# Nanobody edits against a Sphingomonas nucleotidyltransferase

Target, a nucleotidyltransferase from Sphingomonas: MLTSDLRETLVMTVDAMRDAQDPWWVISSAAVALHGVTPIEVGDVDVLMSVVDARRLMDRLGVVPIEDGASPMFRSMLFGRWETPPLVVEIMAGV

Starting nanobody, numbered sequentially along the chain: QVQLVESGGGLVQAGGSLRLSCAASGFTDGIKIMRWYRQAPGKEREWVAAIEVPNGSTYYADSVKGRFTISRDNAKNTVYLQMNSLKPEDTAVYYCNVLVALPGHRTENYWGQGTQVTVSA

Modelled complex:
Amino acid sequence: MLTSDLRETLVMTVDAMRDAQDPWWVISSAAVALHGVTPIEVGDVDVLMSVVDARRLMDRLGVVPIEDGASPMFRSMLFGRWETPPLVVEIMAGV
Amino acid sequence: QVQLVESGGGLVQAGGSLRLSCAASGFTDGIKIMRWYRQAPGKEREWVAAIEVPNGSTYYADSVKGRFTISRDNAKNTVYLQMNSLKPEDTAVYYCNVLVALPGHRTENYWGQGTQVTVSA
Repeated sequence: MLTSDLRETLVMTVDAMRDAQDPWWVISSAAVALHGVTPIEVGDVDVLMSVVDARRLMDRLGVVPIEDGASPMFRSMLFGRWETPPLVVEIMAGV
Repeated sequence: QVQLVESGGGLVQAGGSLRLSCAASGFTDGIKIMRWYRQAPGKEREWVAAIEVPNGSTYYADSVKGRFTISRDNAKNTVYLQMNSLKPEDTAVYYCNVLVALPGHRTENYWGQGTQVTVSA
């Protein structure tokens, strides 16, 4: 059973992912709630996606990426917070 | 001293229209998002609409799409909610919410006190 805020945030998330070229996932407590496990309190939506898709998404949404300072030769990790939906959508890439 | 003041609520018959305003004063630069929420008696508060200040993008809950329009007057830091084709189910206290960017990648939400909208059958 999803709260109104969670449901609306998930709808916005799915729409925002319309241009994704790689697989992406909703993870953590939002994923548990989607499988019908209740009661669970969900305060944000966490999304895991590819670095390429995340950069494109964050640019389109105007989200400033937070980059892990790891060497470009080995890997990069990106984090972003899209705060427009009723719940914050946390974008994670390169994990 | 930051302040959010909603206005425009009232009693209206189903099918009618109302326009809500939320005047944001005391804010300098930093408003990122302006939103409307509503709460009916005995129900959880629910999100209604949002506008992103820098780019003007708008977003709506499914229950109000096509009937409600959020807009903003950039010069006055005022957000509006035009509500058309009102239904009794839209009866609620409507709250303005503003998200402000702060130093250090932080944000802060501010809430108004709400304005009552009552839609009679």

All structures and binding effects here were computed, and none was measured.

## CDR2 and the surface around target Trp82

The first design changed alanine 50 to glycine in the starting nanobody, which served as the baseline. Ala50 had only grazed the target's Thr84. As I read the prediction, the edit was a large loss for binding. The variant could not be placed reliably on the target. So faint a contact hardly explained this, though glycine may have loosened the backbone supporting CDR2.

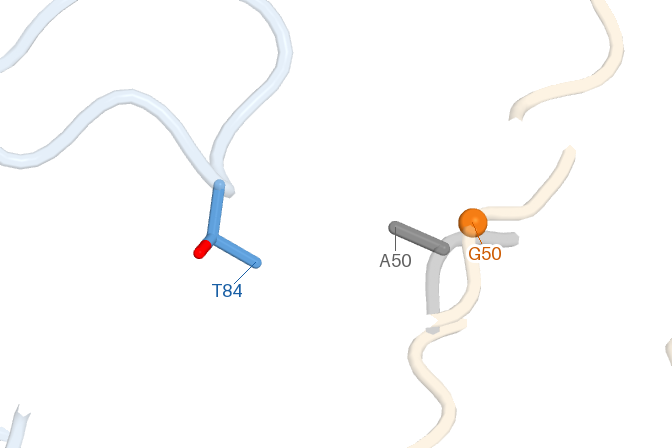
Alanine 50 to glycine near target Thr84, with the old side chain in gray, the new one in orange and target residues in blue. Each close-up shows one of several predicted models, with close polar atoms joined by dashes; only those that persist from model to model count as bonds in the text.

The next design changed tyrosine 59 to arginine. The nanobody's Tyr59 had rested against target Met12, on a helix, and against Trp82 and Thr84. In predicted binding, the variant fell far short of the baseline. Its position on the target was uncertain. A flexible, charged chain was probably a poor substitute for a flat ring on this largely nonpolar patch.

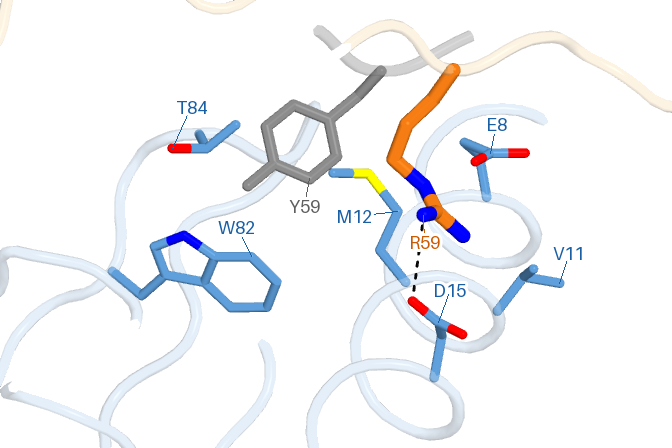
Tyrosine 59 to arginine, with target Glu8, Val11, Met12, Asp15, Trp82 and Thr84.

I then looked at tyrosine 59 to histidine, which set a smaller ring in the place facing target Met12, Trp82 and Thr84. The predicted call was reduced binding. No dependable arrangement of the complex emerged. The loss was milder than with arginine, perhaps because histidine kept a flat aromatic face, though a smaller and more polar one.

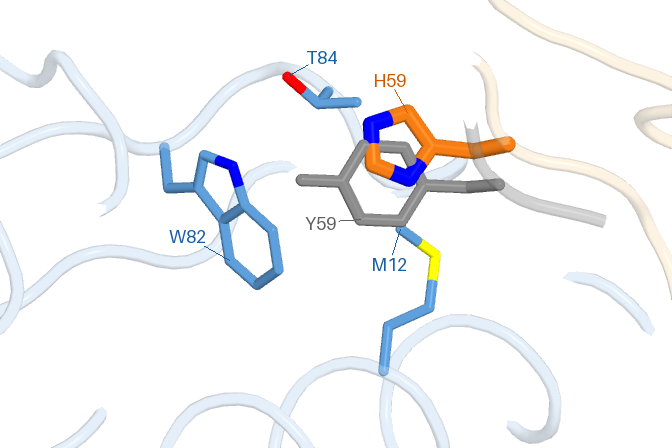
Tyrosine 59 to histidine, with target Met12, Trp82 and Thr84.

Changing tyrosine 59 to asparagine put a short amide where the ring had met those same target residues. I read this as a large predicted loss for binding. The model left the binding geometry unresolved. Asparagine likely offered too little reach and too little nonpolar surface to cover the patch.

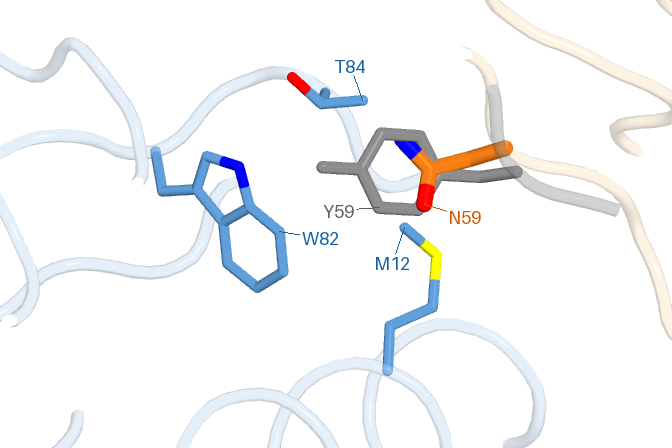
Tyrosine 59 to asparagine, with target Met12, Trp82 and Thr84.

Another design changed tyrosine 59 to tryptophan, enlarging the ring that lay on target Met12, Trp82 and Thr84. Its computed binding underperformed the baseline. Trp59 still leaned on the same residues, so the contacts alone did not explain the drop. An aromatic face seemed to suit the site, but the larger ring may have fitted less neatly.

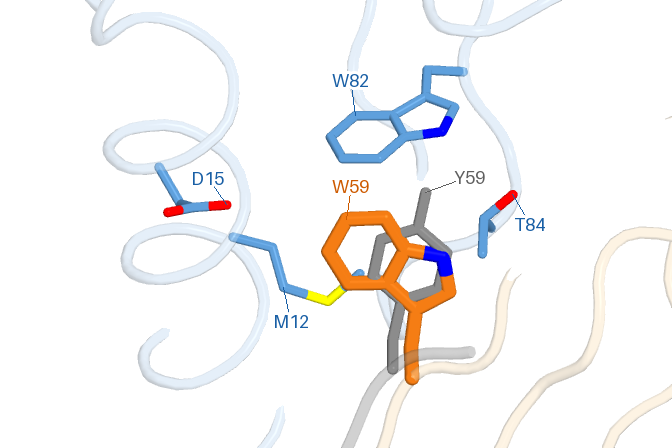
Tyrosine 59 to tryptophan, with target Met12, Asp15, Trp82 and Thr84.

Next came tyrosine 59 to serine, which kept a hydroxyl but removed the ring that had covered the patch around target Trp82. The prediction was sharply reduced binding. The nanobody had no well-defined placement. A hydroxyl so close to the backbone presumably could not make up for the missing ring.

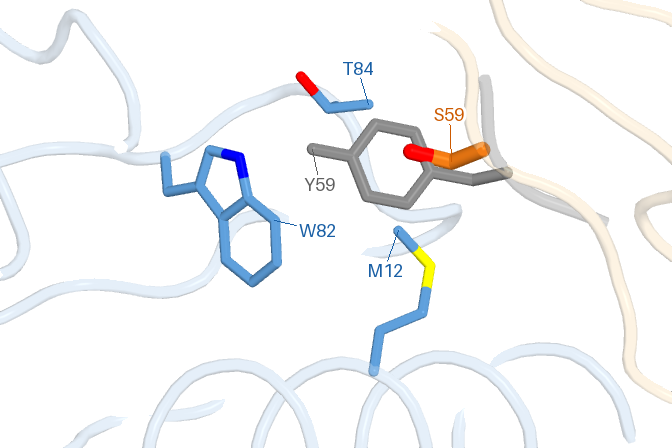
Tyrosine 59 to serine, with target Met12, Trp82 and Thr84.

Elsewhere in CDR2, a design changed asparagine 55 to valine. Asn55 had made only glancing contact with target Leu61. To my eye, the edit was a predicted loss for binding. How the variant would sit was unclear. Asparagine tolerates the backbone angles of tight turns better than branched valine, so the cost may have arisen within the loop itself.

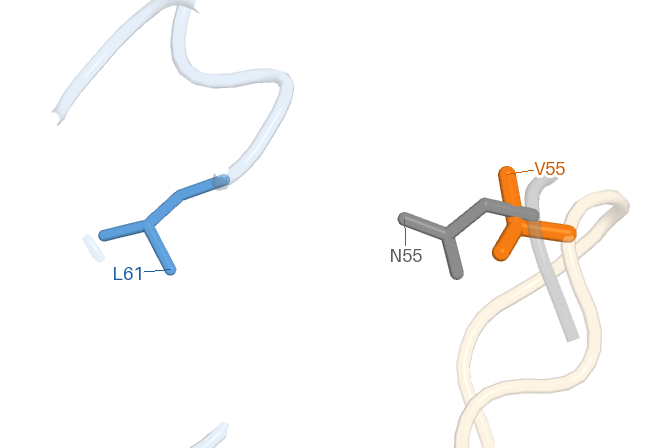
Asparagine 55 to valine, with target Leu61.

## CDR1, CDR3 and CDR2 around the target's Glu83 loop

In CDR1, a design changed isoleucine 33 to tyrosine. Ile33 had nestled against Glu83 and Thr84 in a target loop. The variant's predicted binding trailed the baseline by a wide margin. It yielded no trustworthy model of the complex. I suspected that the space beside this loop was too tight for a long aromatic side chain.

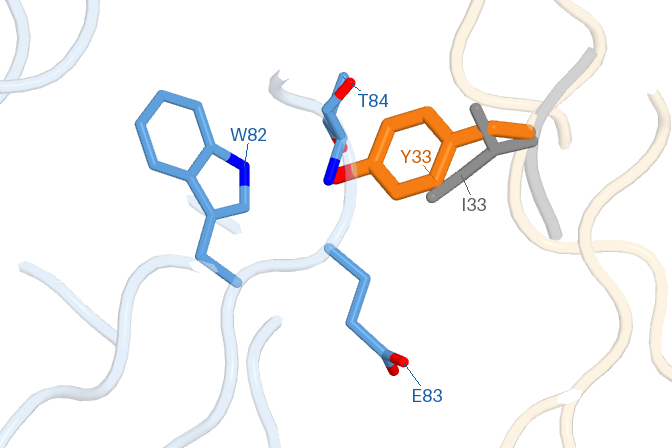
Isoleucine 33 to tyrosine, overlaid on the baseline's pose, with target Trp82, Glu83 and Thr84.

In CDR3, I looked at threonine 107 to serine. Thr107 had both hydrogen-bonded to target Glu83 and pressed against it. The predicted call was enhanced binding, and this design became the baseline. Ser107 kept the hydrogen bond and gave up the packing. The hydroxyl appeared to be the useful part, and shedding the methyl group may have let it approach the glutamate more comfortably.

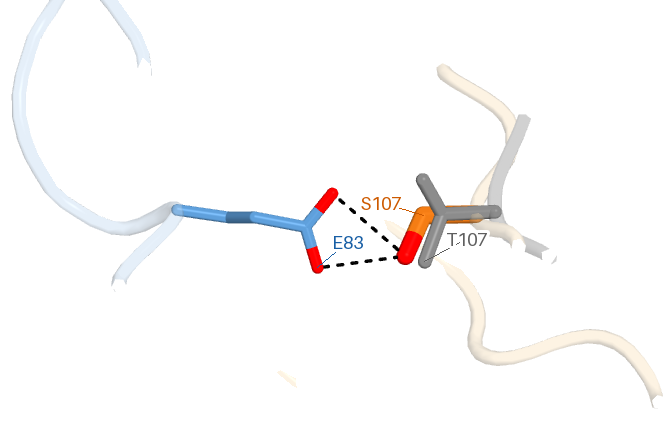
Threonine 107 to serine, with target Glu83.

With Ser107 carried forward, the next design changed histidine 105 to isoleucine. His105 had lain against Ile66 in another target loop. The way I saw it, the edit was a large loss for modelled binding. No reliable binding position was found. Pairing one isoleucine with another might seem natural, but the branched side chain may have lacked the ring's flat shape or disturbed CDR3.

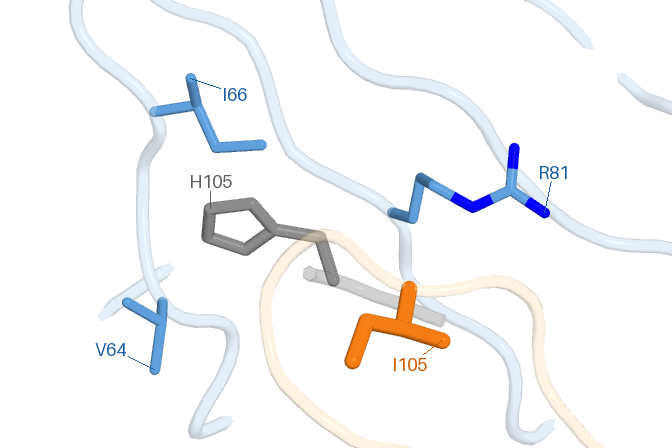
Histidine 105 to isoleucine, with target Val64, Ile66 and Arg81.

Back in CDR2, a design changed tyrosine 59 to lysine, again replacing the ring that touched target Met12, Trp82 and Thr84. In computed binding it greatly underperformed the baseline. Its placement was doubtful. Every replacement tried here had done worse than tyrosine, with the aromatic ones losing least, which suggested a need for a ring of about tyrosine's size.

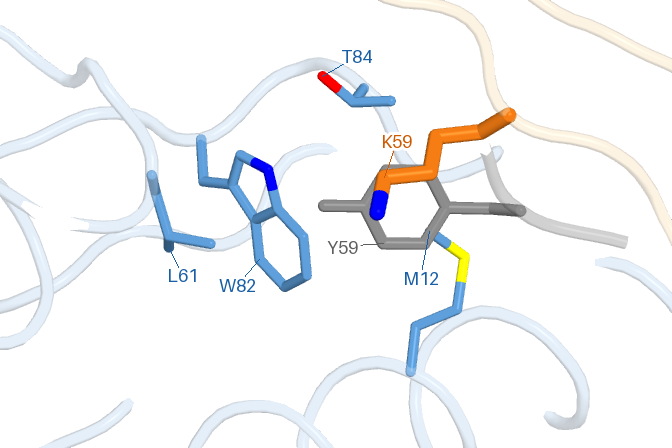
Tyrosine 59 to lysine, with target Met12, Leu61, Trp82 and Thr84.

I looked next at glycine 30 to proline in CDR1, where Gly30 had made no lasting contact with the target. The predicted call was essentially unchanged binding, and the baseline kept glycine. Pro30 also stayed clear of the target. The loop apparently tolerated a stiffer residue here without benefiting from it.

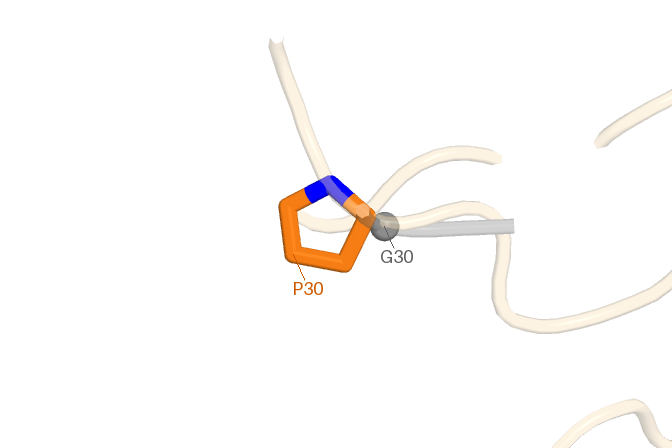
Glycine 30 to proline, with no target residue near enough to draw.

The following design changed isoleucine 33 to threonine, at the position tucked against target Glu83 and Thr84. I read it as a predicted gain for binding, and Thr33 joined Ser107 in the baseline. Thr33 packed against Thr84 and formed a hydrogen bond with it, while the packing on Glu83 disappeared. Taken with the tyrosine result, this suggested that a compact, polar side chain suited the cramped edge of the loop.

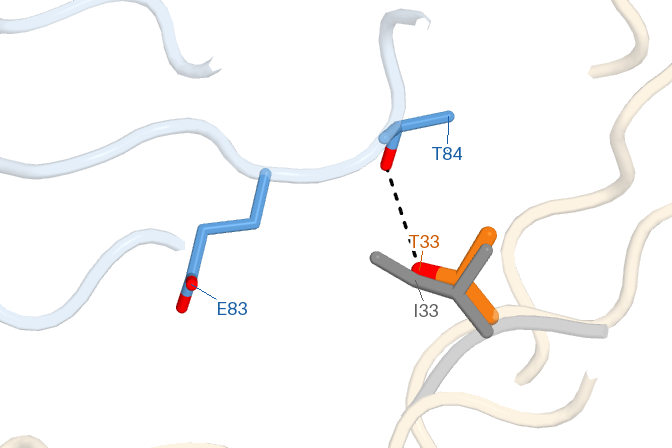
Isoleucine 33 to threonine, with target Glu83 and Thr84.

Another design changed histidine 105 to tyrosine, swapping the ring that rested on target Ile66. Its predicted binding paralleled the baseline, so histidine stayed. Tyr105 touched Ile66 and also reached Val64, but the wider contact brought no clear benefit. Since tyrosine was tolerated and isoleucine had not been, a flat ring seemed to matter more than hydrophobicity alone.

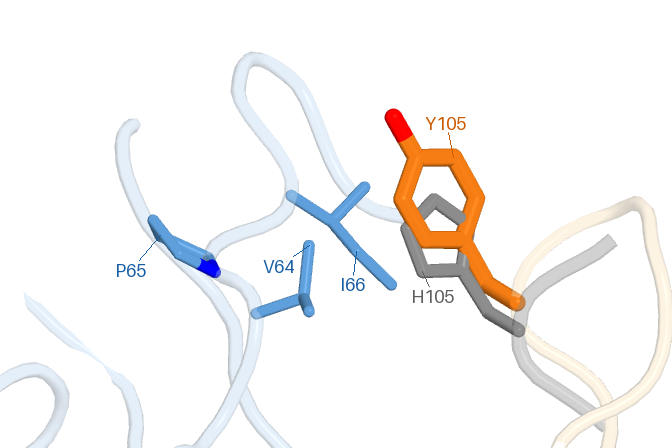
Histidine 105 to tyrosine, with target Val64, Pro65 and Ile66.

Then came arginine 35 to leucine in CDR1. Arg35 had donated a hydrogen bond to the backbone of target Glu83. The prediction was much weaker binding. The variant could not be positioned with any certainty. Leucine is shorter and its side chain has no hydrogen-bond donor, so it probably left that stretch of target backbone without a partner.

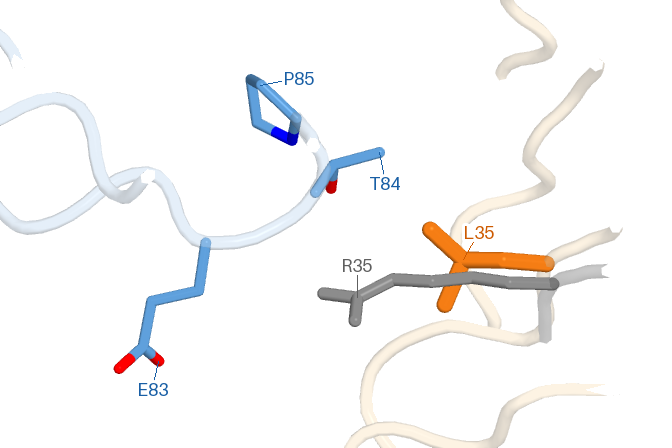
Arginine 35 to leucine, with target Glu83, Thr84 and Pro85.

## Along CDR3

A design changed leucine 99 to isoleucine. Leu99 had packed against target Glu83. As I saw it, this was a gain for predicted binding, and Ile99 entered the baseline alongside Thr33 and Ser107. Ile99 still lay against Glu83, and the nanobody's Arg35 gained a hydrogen bond to the backbone of target Pro85. Moving the side chain's branch point may have adjusted the local fit enough to let the arginine engage more of the loop.

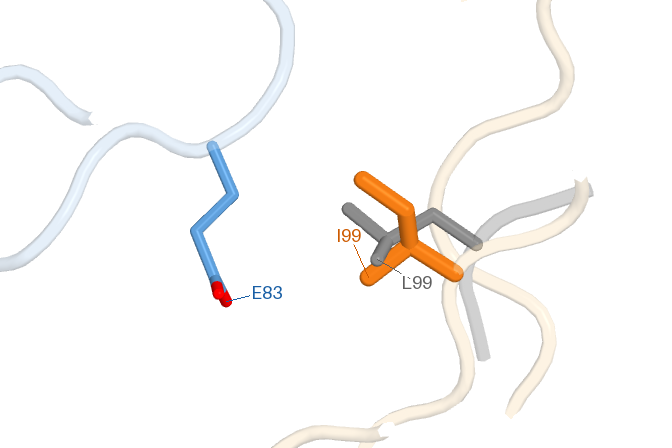
Leucine 99 to isoleucine, with target Glu83.

The next design changed leucine 102 to arginine. Leu102 had had no steady partner on the target. The variant's expected binding underperformed the baseline. Arg102 found no partner either, and the nanobody's His105 lost its contact with target Ile66. The effect was probably indirect, through a change in the shape of CDR3.

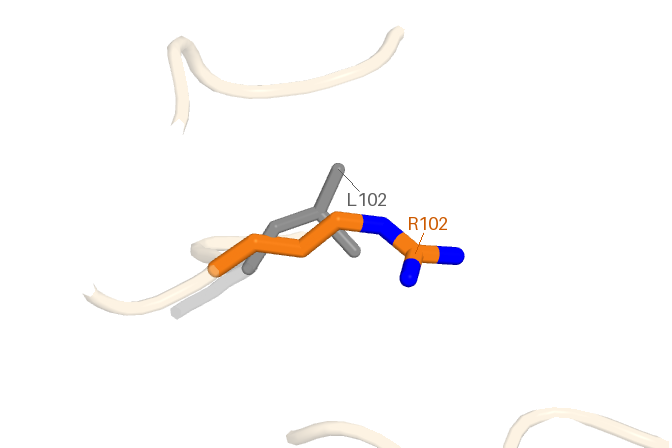
Leucine 102 to arginine, with no target residue close enough to show.

I also looked at arginine 106 to proline. Arg106 sat between His105 and Ser107 but did not consistently touch the target. The predicted call was reduced binding. Pro106 stayed off the target too, yet His105 came away from target Ile66. The nanobody's Lys32 lost its salt bridge with target Glu83 and instead hydrogen-bonded to the backbone of target Gly62, while the nanobody's Asp62 came near the like charge of target Glu8. Proline's restricted backbone may have bent CDR3 and shifted the whole interface.

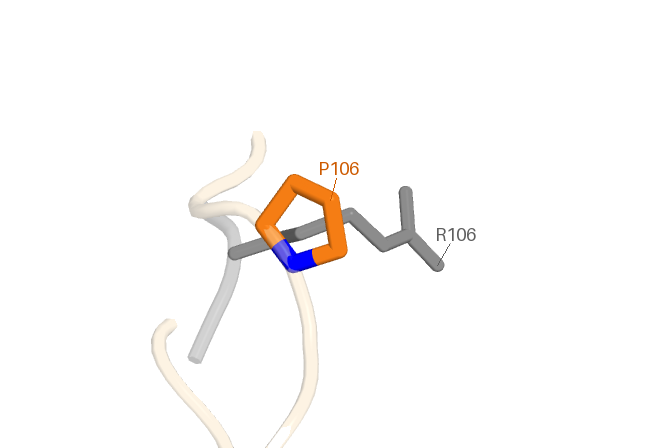
Arginine 106 to proline, with no target residue within drawing range.

## The edge of CDR1

Glycine 30 to proline was tried again, now on the baseline carrying Thr33, Ile99 and Ser107. Gly30 still had no persistent target contact. I read the prediction as a non-event for binding, and glycine was retained. Pro30 again made no lasting contact, consistent with a position outside the interface.

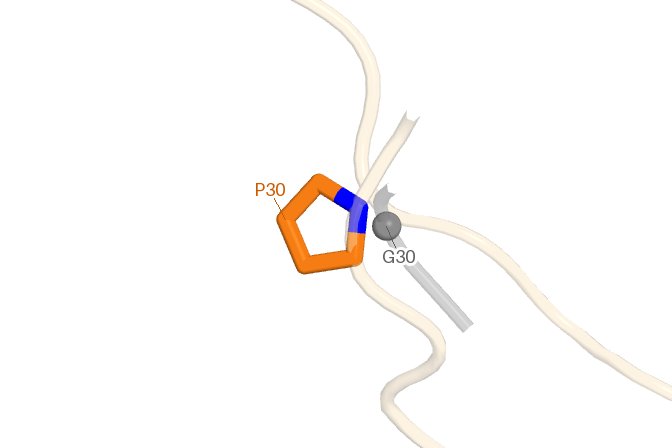
Glycine 30 to proline on the updated baseline, with no target residue nearby to draw.

## The whole interface

The best design combined threonine 107 to serine, isoleucine 33 to threonine and leucine 99 to isoleucine. It was predicted to bind far better than the starting nanobody, although its modelled interface carried only moderate confidence.

Its sequence: QVQLVESGGGLVQAGGSLRLSCAASGFTDGIKTMRWYRQAPGKEREWVAAIEVPNGSTYYADSVKGRFTISRDNAKNTVYLQMNSLKPEDTAVYYCNVIVALPGHRSENYWGQGTQVTVSA

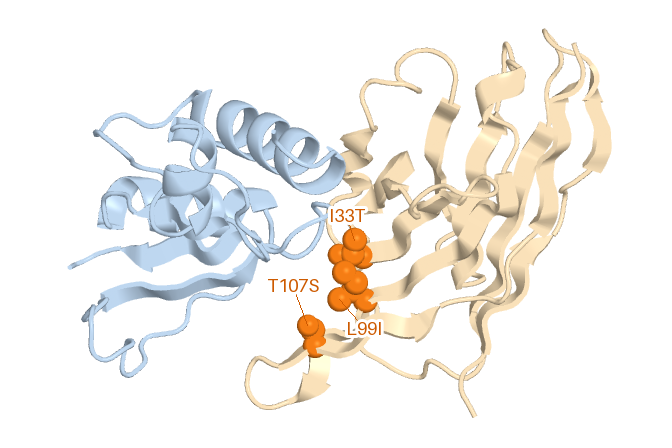
The final complex, with the target in pale blue, the nanobody in pale orange and the side chains that differ from the start as orange spheres.

The predictions favored a binder built around the target's stretch from Trp82 to Pro86. Target Glu83 took a salt bridge from the nanobody's Lys32, a hydrogen bond from the small hydroxyl side chain of Ser107 and packing from branched Ile99. The long donor side chain of Arg35 reached the backbone of target Glu83 and Pro85. Position 33 did best with compact threonine against target Thr84. Its hydrogen bond was absent from the final model, so size may have mattered more than that bond. The nanobody's Glu52, never edited, hydrogen-bonded to target Trp82 and Thr84.

Around that core, the predictions favored tyrosine at 59 over target Met12, Trp82 and Thr84, and a ring, either histidine or tyrosine, at 105 against target Ile66. Asn55 hydrogen-bonded to the backbone of target Arg60 in the final model. From the framework, Trp47 covered target Glu8, Met12 and Pro86, and Asp62 made a backbone hydrogen bond with Glu8, though neither was tested by an edit.

The predictions disfavored a bulky ring at 33, aliphatic replacements at 35, 55 and 105, glycine at 50 and every substitute tried for Tyr59, especially those without a ring. They also disfavored arginine at 102 and proline at 106, positions that made no steady target contact but appeared to hold the contacting residues of CDR3 in place.